# Reading an antibody interface on a MoaD/ThiS family protein

A phenylalanine in a loop near the end of the target chain was the landmark of this site, with several antibody side chains gathered around it. The target was a MoaD/ThiS family protein from the Asgard group, possibly a single domain of it. The binder was an antibody Fv with a heavy chain (HC) and a light chain (LC). All structures and binding effects described here were computed, and none was measured.

Target sequence: MNIFIHCFGQVRTITNEAKLSIDVPEGSSITQAIDIFVKKFGEELEKLLYREGKLRDFYSIQIDRNNVRNDELSDTKVEMDQTISIIPFVSGG

Starting antibody: VH: QVQLVQSGAEVKKPGASVKVSCKVSGYSITDQIMHWVRQAPGKGLEWMGGFVAEVGLRIYAQKFQGRVTMTEDTSTDTAYMELSSLRSEDTAVYYCATEDLFTAKIGVFDPWGRGTLVTVSS VL: QSALTQPPSASGSPGQSVTISCTGTSSNKYDFDYVSWYQQHPGKAPKLMIYEVSKRPSGVPDRFSGSKSGNTASLTVSGLQAEDEADYYCSSYDSSVREWVFGTGTKVTVL

Here is the predicted structure of the unmutated complex.
């Protein structure tokens, strides 16, 4: 299943792309999709996005420009051709 | 290089509102994460909130929720912070500060505006 | 709003070193991989001195250095000069309130 990642800040510097396509299993959560993205780019991206194996709390996540609470990322499924945006700004919820 | 130009000092009475402006020069405001930080006389720095115009995201510090509104005008590259129901303890210098959205180092406020003094007195 | 605790003042003679602490009151709340330090002279806007714990922006002299250990970040100013007399603030992200927060501030005096 194809999805897109919209990159900002230092994430964009690592990927060298503003928006990239990745394949994830059908039924993947946002958390699972971000894990696949992180593994594609290795330790540099992992250290930037993760603290103690979890997404750093100051990232805001959007699916198709809709905010997703950080405590709902593991329970929210991604659908085909949706865009996950990883925004280096405080999370609202 | 980004420069931030803030509006001039204001004197307000308790219960009024104030709207401070911050013009972004050198780049579009949509390339920025905008922050507002205030400092009461003789006191420390206090983060009030910020926004990311490019993605329509706005977050206000809990202390100011319900009294503060942060907006932008992308046609003039100007950020605004409006604080309502002013009290004497809102007397402070109000700073805008930025992070570059596309190359930003996380939690790095650079540059800063020169500040806008808002005095609330009866 | 939570604050990071700093000593209210610190002092040293020209050429000496001063170290300023920035301590979180709960080690699980602050992301101390992303600590910044700001210098503020009277009547002026803050100026970025250190980011990401220990990195210096261009134009900041190498006598300014940063470190961390546990829930404490530190700024060291070596080779102390008269222009280093200013207020210094740390900043970090507080996960418990989901806000960027500043430290309580330290006034550095050059004797």
């Amino acid at each position: 299943m194809n999805i897109f990642i919209h990159c900002f800040g230092q994430v964009r510097t690592i990927t060298n792309e503003a928006k990239l396509s990745i394949d994830v299993p059908e039924g993947s959560s946002i958390t699972q999709a971000i894990d696949i993205f992180v593994k594609k780019f290795g330790e540099e991206l992992e250290k930037l996005l993760y603290r103690e194996g979890k997404l750093r709390d100051f990232y805001s996540i959007q699916i198709d420009r809709n905010n997703v609470r950080n405590d709902e990322l593991s329970d929210t499924k991604v659908e085909m051709d949706q865009t996950i945006s990883i925004i280096p700004f405080v999370s609202g919820g | 290089q980004v420069q931030l130009v803030q509006s001039g000092a204001e004197v307000k009475k308790p219960g009024a509102s104030v709207k401070v402006s911050c013009k972004v020069s050198g780049y579009s405001i949509t390339d920025q994460i905008m922050h507002w930080v205030r400092q009461a006389p003789g006191k420390g720095l206090e983060w009030m909130g910020g926004f990311v115009a490019e993605v329509g995201l706005r977050i206000y510090a809990q202390k100011f929720q319900g009294r503060v509104t942060m907006t932008e005008d992308t046609s003039t590259d100007t950020a605004y912070m409006e604080l309502s129901s002013l009290r004497s303890e809102d007397t402070a210098v109000y700073y805008c500060a930025t992070e570059d959205l596309f190359t930003a180092k996380i939690g790095v406020f650079d540059p800063w505006g020169r500040g806008t003094l808002v005095t609330v007195s009866s | 709003q939570s604050a990071l605790t700093q000593p209210p003042s610190a002092s040293g003679s020209p050429g000496q070193s001063v170290t300023i602490s920035c301590t979180g009151t709960s080690s699980n709340k602050y992301d101390f991989d992303y600590v910044s330090w700001y210098q503020q002279h009277p009547g002026k806007a803050p100026k970025l001195m250190i980011y990401e714990v220990s990195k210096r922006p261009s134009g900041v002299p190498d006598r300014f250095s940063g470190s961390k250990s546990g829930n404490t970040a530190s700024l060291t100013v070596s080779g102390l000069q008269a222009e280093d007399e200013a207020d210094y603030y740390c900043s970090s992200y507080d996960s418990s309130v989901r806000e960027w927060v500043f430290g309580t501030g330290t006034k550095v005096t050059v004797l």

Numbering is sequential along each chain, and residues without an HC or LC label belong to the target. Initially, HC CDR-H1 and CDR-H2 surrounded the landmark, Phe89, while CDR-H3 lay against Phe8, Gly9 and Arg12. The LC loops faced Arg56, Asp57 and Phe58. Each candidate was made from the best design so far, called the reference, and compared with it.

## 1. HC V55T

The calculation disfavored HC V55T, in CDR-H2. Like the valine, threonine packed against Phe8 and Ile87 and made a backbone hydrogen bond to Gln62. The two have similar shapes, so the likely cost was putting a hydroxyl in place of a methyl beside hydrophobic partners. The starting design remained the reference.

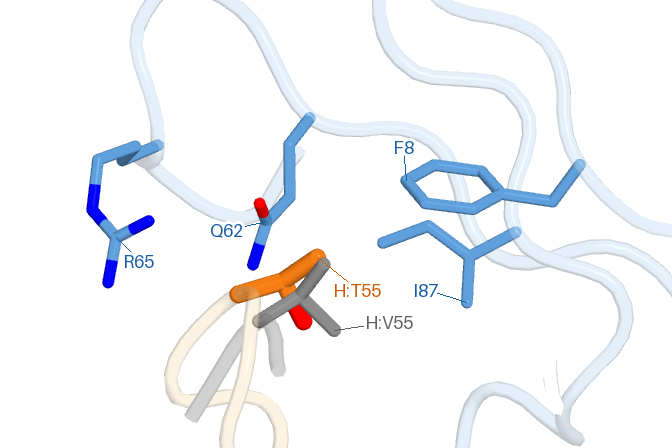
HC V55T near Phe8, Gln62 and Ile87, with the old side chain gray, the new one orange and target residues blue. The close-ups each come from a single predicted structure, whose polar contacts are dashed; the description keeps to bonds found in a majority of the models.

## 2. HC E54Q, HC L57G, LC D31T and LC D33E

Together, HC E54Q, HC L57G, LC D31T and LC D33E were expected to hurt badly. No reliable bound arrangement emerged. In the reference, HC Leu57 rested on Phe89, and LC Asp31 and Asp33 formed salt bridges with Arg56. Disturbing both patches may have been too much, but no single replacement could be blamed.

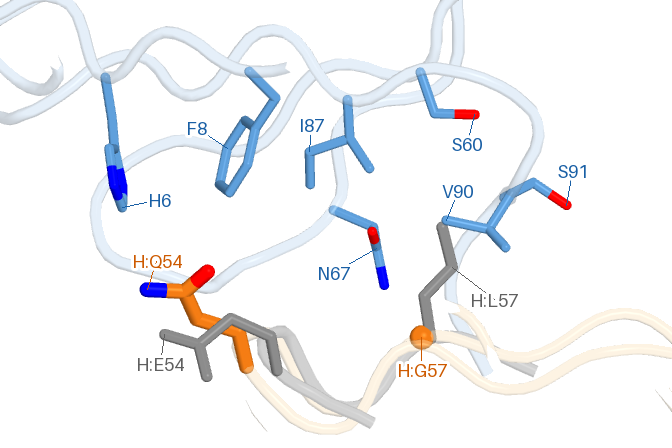
HC L57G and HC E54Q, with target residues including Phe8, Ile87 and Val90.

## 3. HC G56P and LC S95F

Pairing HC G56P with LC S95F was disfavored. In CDR-L3, phenylalanine lay against Arg51 and Asp57 but could not supply the serine's hydrogen bond to Asp57. In CDR-H2, proline only grazed the target, and the backbone hydrogen bond of neighboring HC Val55 moved from Gln62 to Arg65. Either the lost polar partner or a stiffened loop could have been responsible.

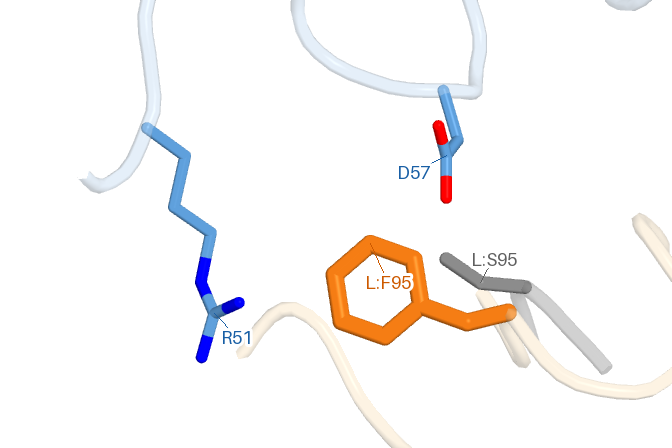
LC S95F beside Arg51 and Asp57.

## 4. HC V52I

HC V52I was expected to help, and it became the reference. Both side chains packed against Phe89, and no new partner appeared. Isoleucine keeps valine's branching and adds a carbon, so it plausibly filled the space beside the ring more completely.

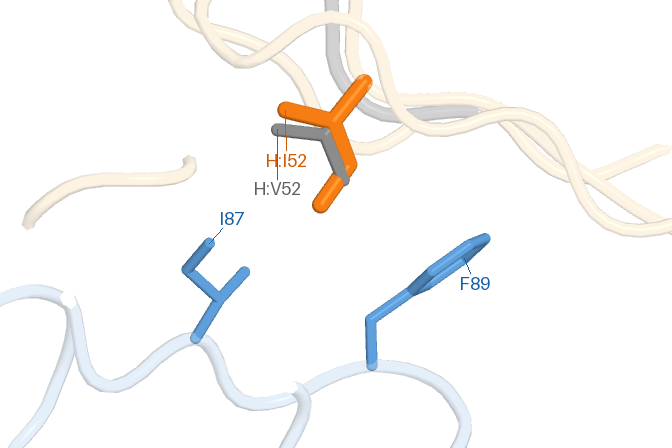
HC V52I with Ile87 and Phe89.

## 5. HC G50R, HC E54R, HC L57K and LC Y34V

The calculation strongly disfavored HC G50R, HC E54R, HC L57K and LC Y34V as a group. It could not place this antibody with confidence. HC Gly50 and Leu57 had bordered Phe89, where long, charged side chains would probably be awkward to bury. LC Tyr34 had covered Arg56 and Phe58, a span that valine would struggle to match. The set was dropped.

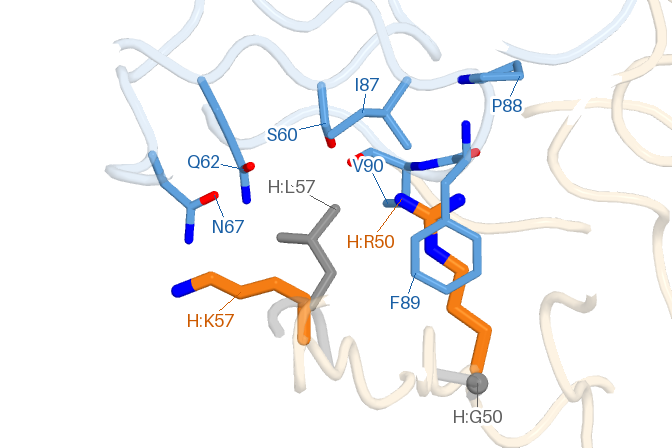
HC L57K and HC G50R, laid onto the earlier design's pose, near Ile87, Pro88, Phe89 and Val90.

## 6. HC F102L and HC A104V

In CDR-H3, HC F102L with HC A104V was expected to hurt considerably. HC Phe102 had packed against Phe8 and Arg12 and shared a backbone hydrogen bond with Gly9, whereas leucine merely brushed Gly9 and Arg12. Position 104 stayed peripheral. A flat ring suits both an aromatic neighbor and an arginine, making its loss the likelier cause, though it was not tested alone.

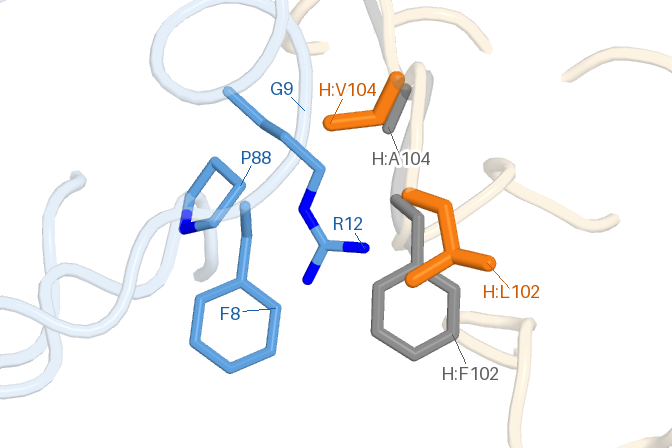
HC F102L and HC A104V near Phe8, Gly9 and Arg12.

## 7. HC A104G

HC A104G left predicted binding about unchanged. Alanine and glycine both made only glancing contact with Gly9 and Gln10, suggesting that the methyl group contributed little. The reference kept its alanine.

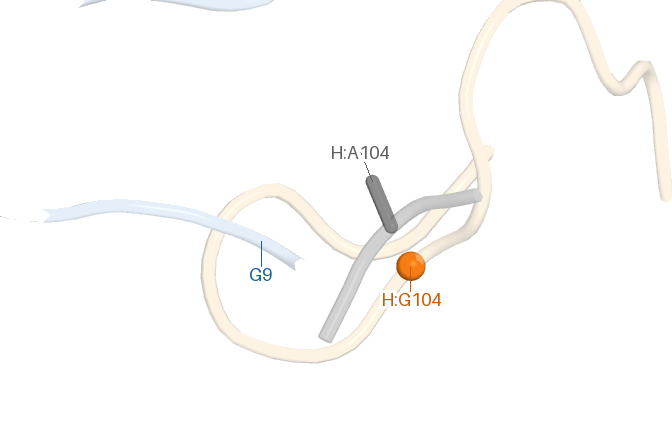
HC A104G next to Gly9.

## 8. HC E54Y

The calculation favored HC E54Y, which was carried forward. The glutamate in this CDR-H2 position had offered a backbone hydrogen bond to Arg65. Tyrosine retained that bond and also packed against His6 and Phe8. The gain probably came from laying a ring on aromatic surface that the glutamate had left largely unused.

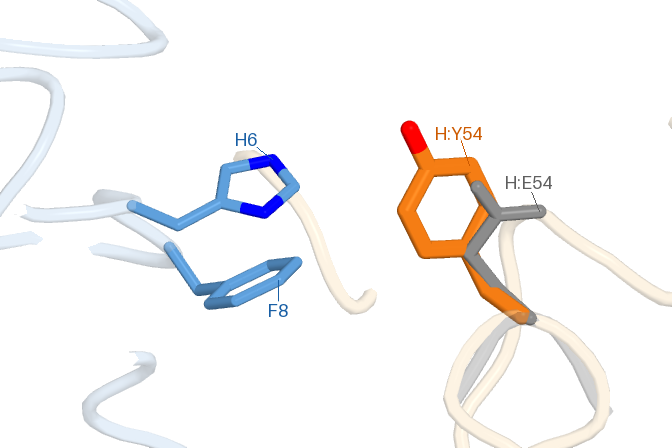
HC E54Y alongside His6 and Phe8.

## 9. HC L101G and LC R98E

A large loss was predicted for HC L101G combined with LC R98E. HC Leu101 had packed against Phe8 and hydrogen-bonded to the Gly9 backbone; glycine did neither. HC Phe102 also came off Arg12, and HC Tyr54 off His6. LC Glu98 bonded to the backbone of Gly93, which the arginine had rested against. The pattern suggested a loosened hold around Phe8, although the charge reversal may have contributed.

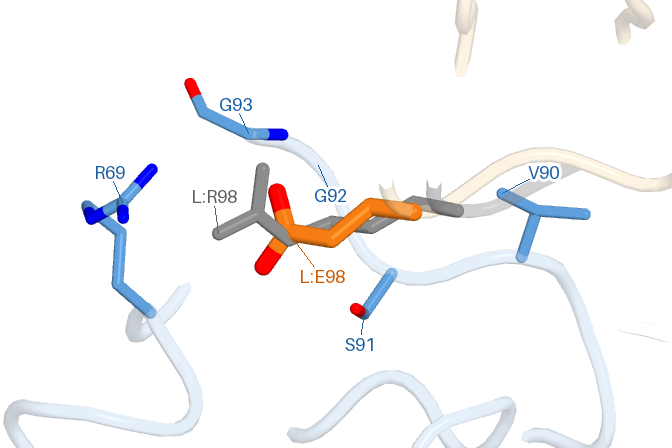
LC R98E near Val90, Ser91, Gly92 and Gly93.

## 10. HC I33F

HC I33F, in CDR-H1, was strongly disfavored. Phenylalanine kept the contact with Phe89 and added Pro88, but HC Val55 lost Phe8 and LC Tyr93 lost Val90. The bulkier ring may have wedged the surfaces apart. Touching more of the target locally did not guarantee a better overall fit.

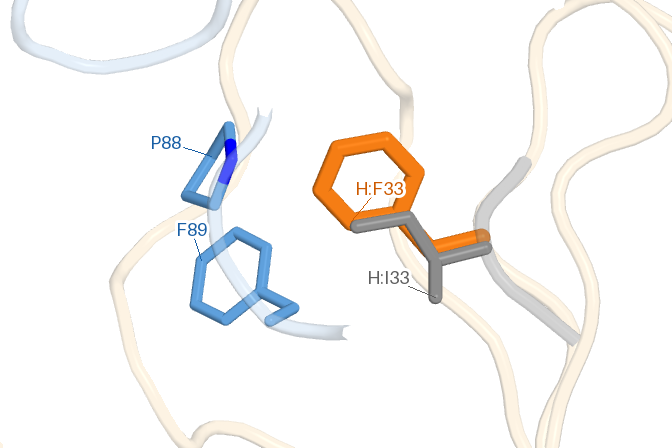
HC I33F beside Pro88 and Phe89.

## 11. HC Y54L, LC Y30W, LC D31S and LC S95K

The combination of HC Y54L, LC Y30W, LC D31S and LC S95K was expected to hurt severely. No dependable complex was obtained. The replacements removed the ring lying on His6 and Phe8, an acid paired with Arg56 and the hydroxyl bonded to Asp57. They also enlarged the residue whose backbone met Arg51. Their separate costs remained unknown.

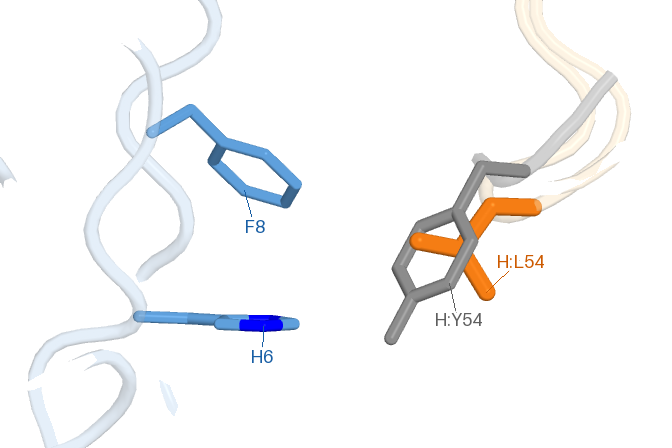
HC Y54L with His6 and Phe8.

## 12. HC V55M, HC G56D, HC L101V and LC D31I

HC V55M, HC G56D, HC L101V and LC D31I were jointly disfavored. HC Met55 preserved the valine's contacts, and HC Asp56 added a backbone hydrogen bond to Asn67. However, the shorter HC Val101 held Gly9 without packing on Phe8, and LC Ile31 could not form the salt bridge to Arg56. These losses may have outweighed the additions, and the reference stood.

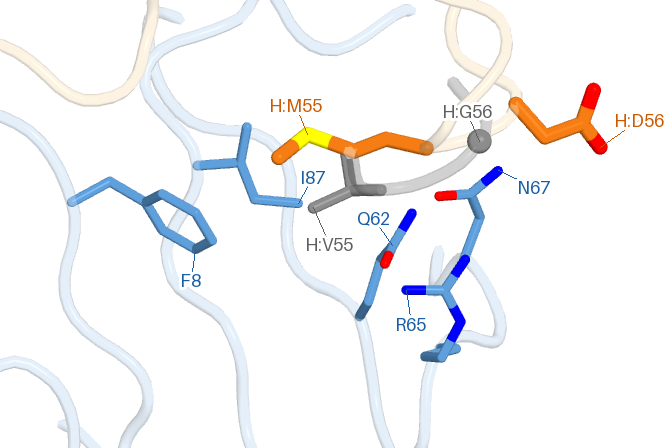
HC V55M and HC G56D among Phe8, Gln62, Arg65, Asn67 and Ile87.

## 13. HC V55S

On its own, HC V55S was expected to hurt substantially. Serine maintained the backbone hydrogen bond to Gln62 but no longer packed against Phe8 or Ile87. Threonine had kept that packing and cost less, albeit against an earlier reference. Both results pointed to a need for nonpolar bulk here.

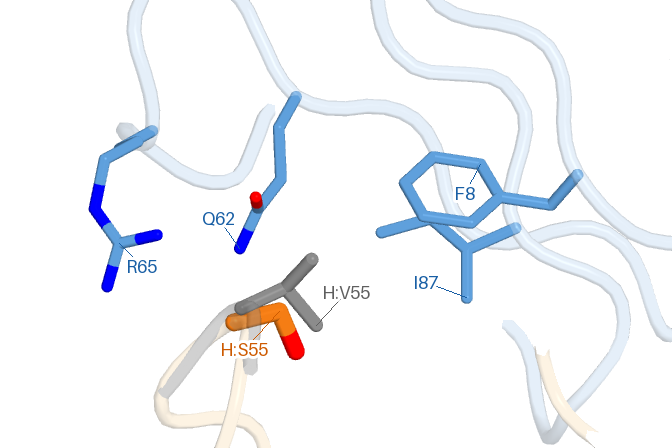
HC V55S near Phe8, Gln62 and Ile87.

## 14. HC A104G and HC K105R

HC A104G together with HC K105R was favored, giving a new reference. Both positions had scarcely reached Gln10. Now the HC Gly104 backbone bonded to it, as did that of HC Thr103, while HC Arg105 packed against it and hydrogen-bonded too. LC Glu52 lost its own bond to Gln10. Because HC A104G had been neutral earlier, the arginine probably mattered, perhaps aided by glycine's flexibility.

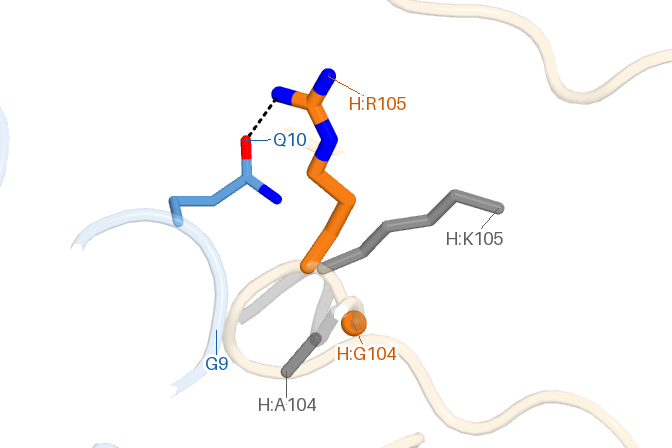
HC A104G and HC K105R by Gly9 and Gln10.

## 15. HC I52T

The calculation disfavored HC I52T, so isoleucine stayed. Threonine still touched Phe89, but it is smaller and more polar. Farther away, HC Thr103 and Arg105 lost their hydrogen bonds to Gln10. Along with the earlier step from valine to isoleucine, this suggested that Phe89 was best served by fuller aliphatic packing at this position.

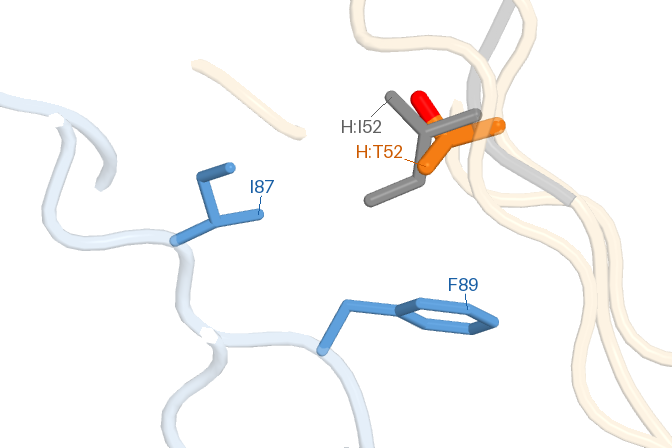
HC I52T with Ile87 and Phe89.

## 16. HC I59Y, HC E99G, HC D100N and LC R98G

HC I59Y, HC E99G, HC D100N and LC R98G were collectively expected to help, and all were kept. HC Tyr59 covered Phe89 and Val90, as isoleucine had. HC positions 99 and 100 had no stable target contact before or after, and LC Gly98 gave up the arginine's packing on Ser91 and Gly93. HC Ile106 gained packing and a backbone hydrogen bond with Gln10, while HC Thr103 and Arg105 lost their bonds to it. CDR-H3 may have resettled, but the contacts did not clearly explain the gain.

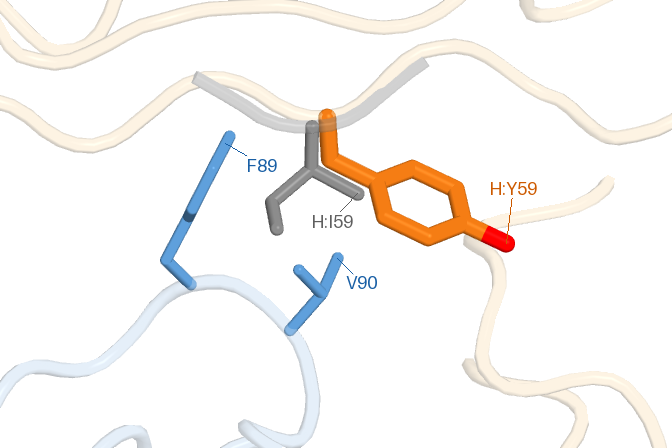
HC I59Y next to Phe89 and Val90.

## The resulting design

Candidate 16 was the best overall, with a confidently modelled interface and far better predicted binding than the start. It carried HC V52I, E54Y, I59Y, E99G, D100N, A104G and K105R, plus LC R98G.

Final antibody: VH: QVQLVQSGAEVKKPGASVKVSCKVSGYSITDQIMHWVRQAPGKGLEWMGGFIAYVGLRYYAQKFQGRVTMTEDTSTDTAYMELSSLRSEDTAVYYCATGNLFTGRIGVFDPWGRGTLVTVSS VL: QSALTQPPSASGSPGQSVTISCTGTSSNKYDFDYVSWYQQHPGKAPKLMIYEVSKRPSGVPDRFSGSKSGNTASLTVSGLQAEDEADYYCSSYDSSVGEWVFGTGTKVTVL

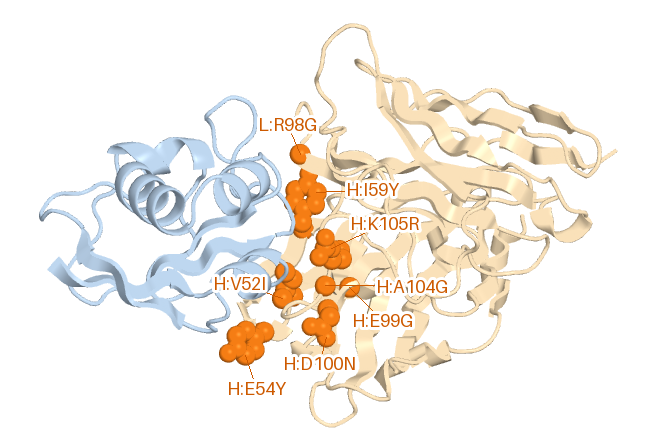
The whole final complex, with the target pale blue, the antibody pale orange and side chains that differ from the start as orange spheres.

## What this target wants from a binder

Around Ile87, Phe89 and Val90, the predictions favored a closely fitted hydrophobic surface. HC Ile33, Ile52, Val55 and Leu57 supplied aliphatic packing, joined by HC His35, Trp47 and Tyr59. Size mattered in both directions: isoleucine was preferred to valine at HC 52, but phenylalanine was strongly disfavored at HC 33.

Around Phe8, they favored an aromatic ring at HC 54 that also reached His6. The better designs kept HC Leu101 and Phe102, with their backbones bonded to Gly9. Nearby Gln10 suited HC Gly104 and Arg105 as a pair, although its hydrogen-bond partners varied.

On the LC side, they favored keeping acids at 31 and 33 for Arg56, a small hydrogen-bonding side chain at 95 for Asp57, and aromatics at 34, 93 and 100 over Phe58. That evidence was less direct, since these positions were changed only in groups or not at all.

The calculations argued most clearly against small polar side chains at HC 52 and 55 and a bulky ring at HC 33. More tentatively, they discouraged trimming HC 101 or 102, crowding Phe89 with charges, or removing the acids that faced Arg56.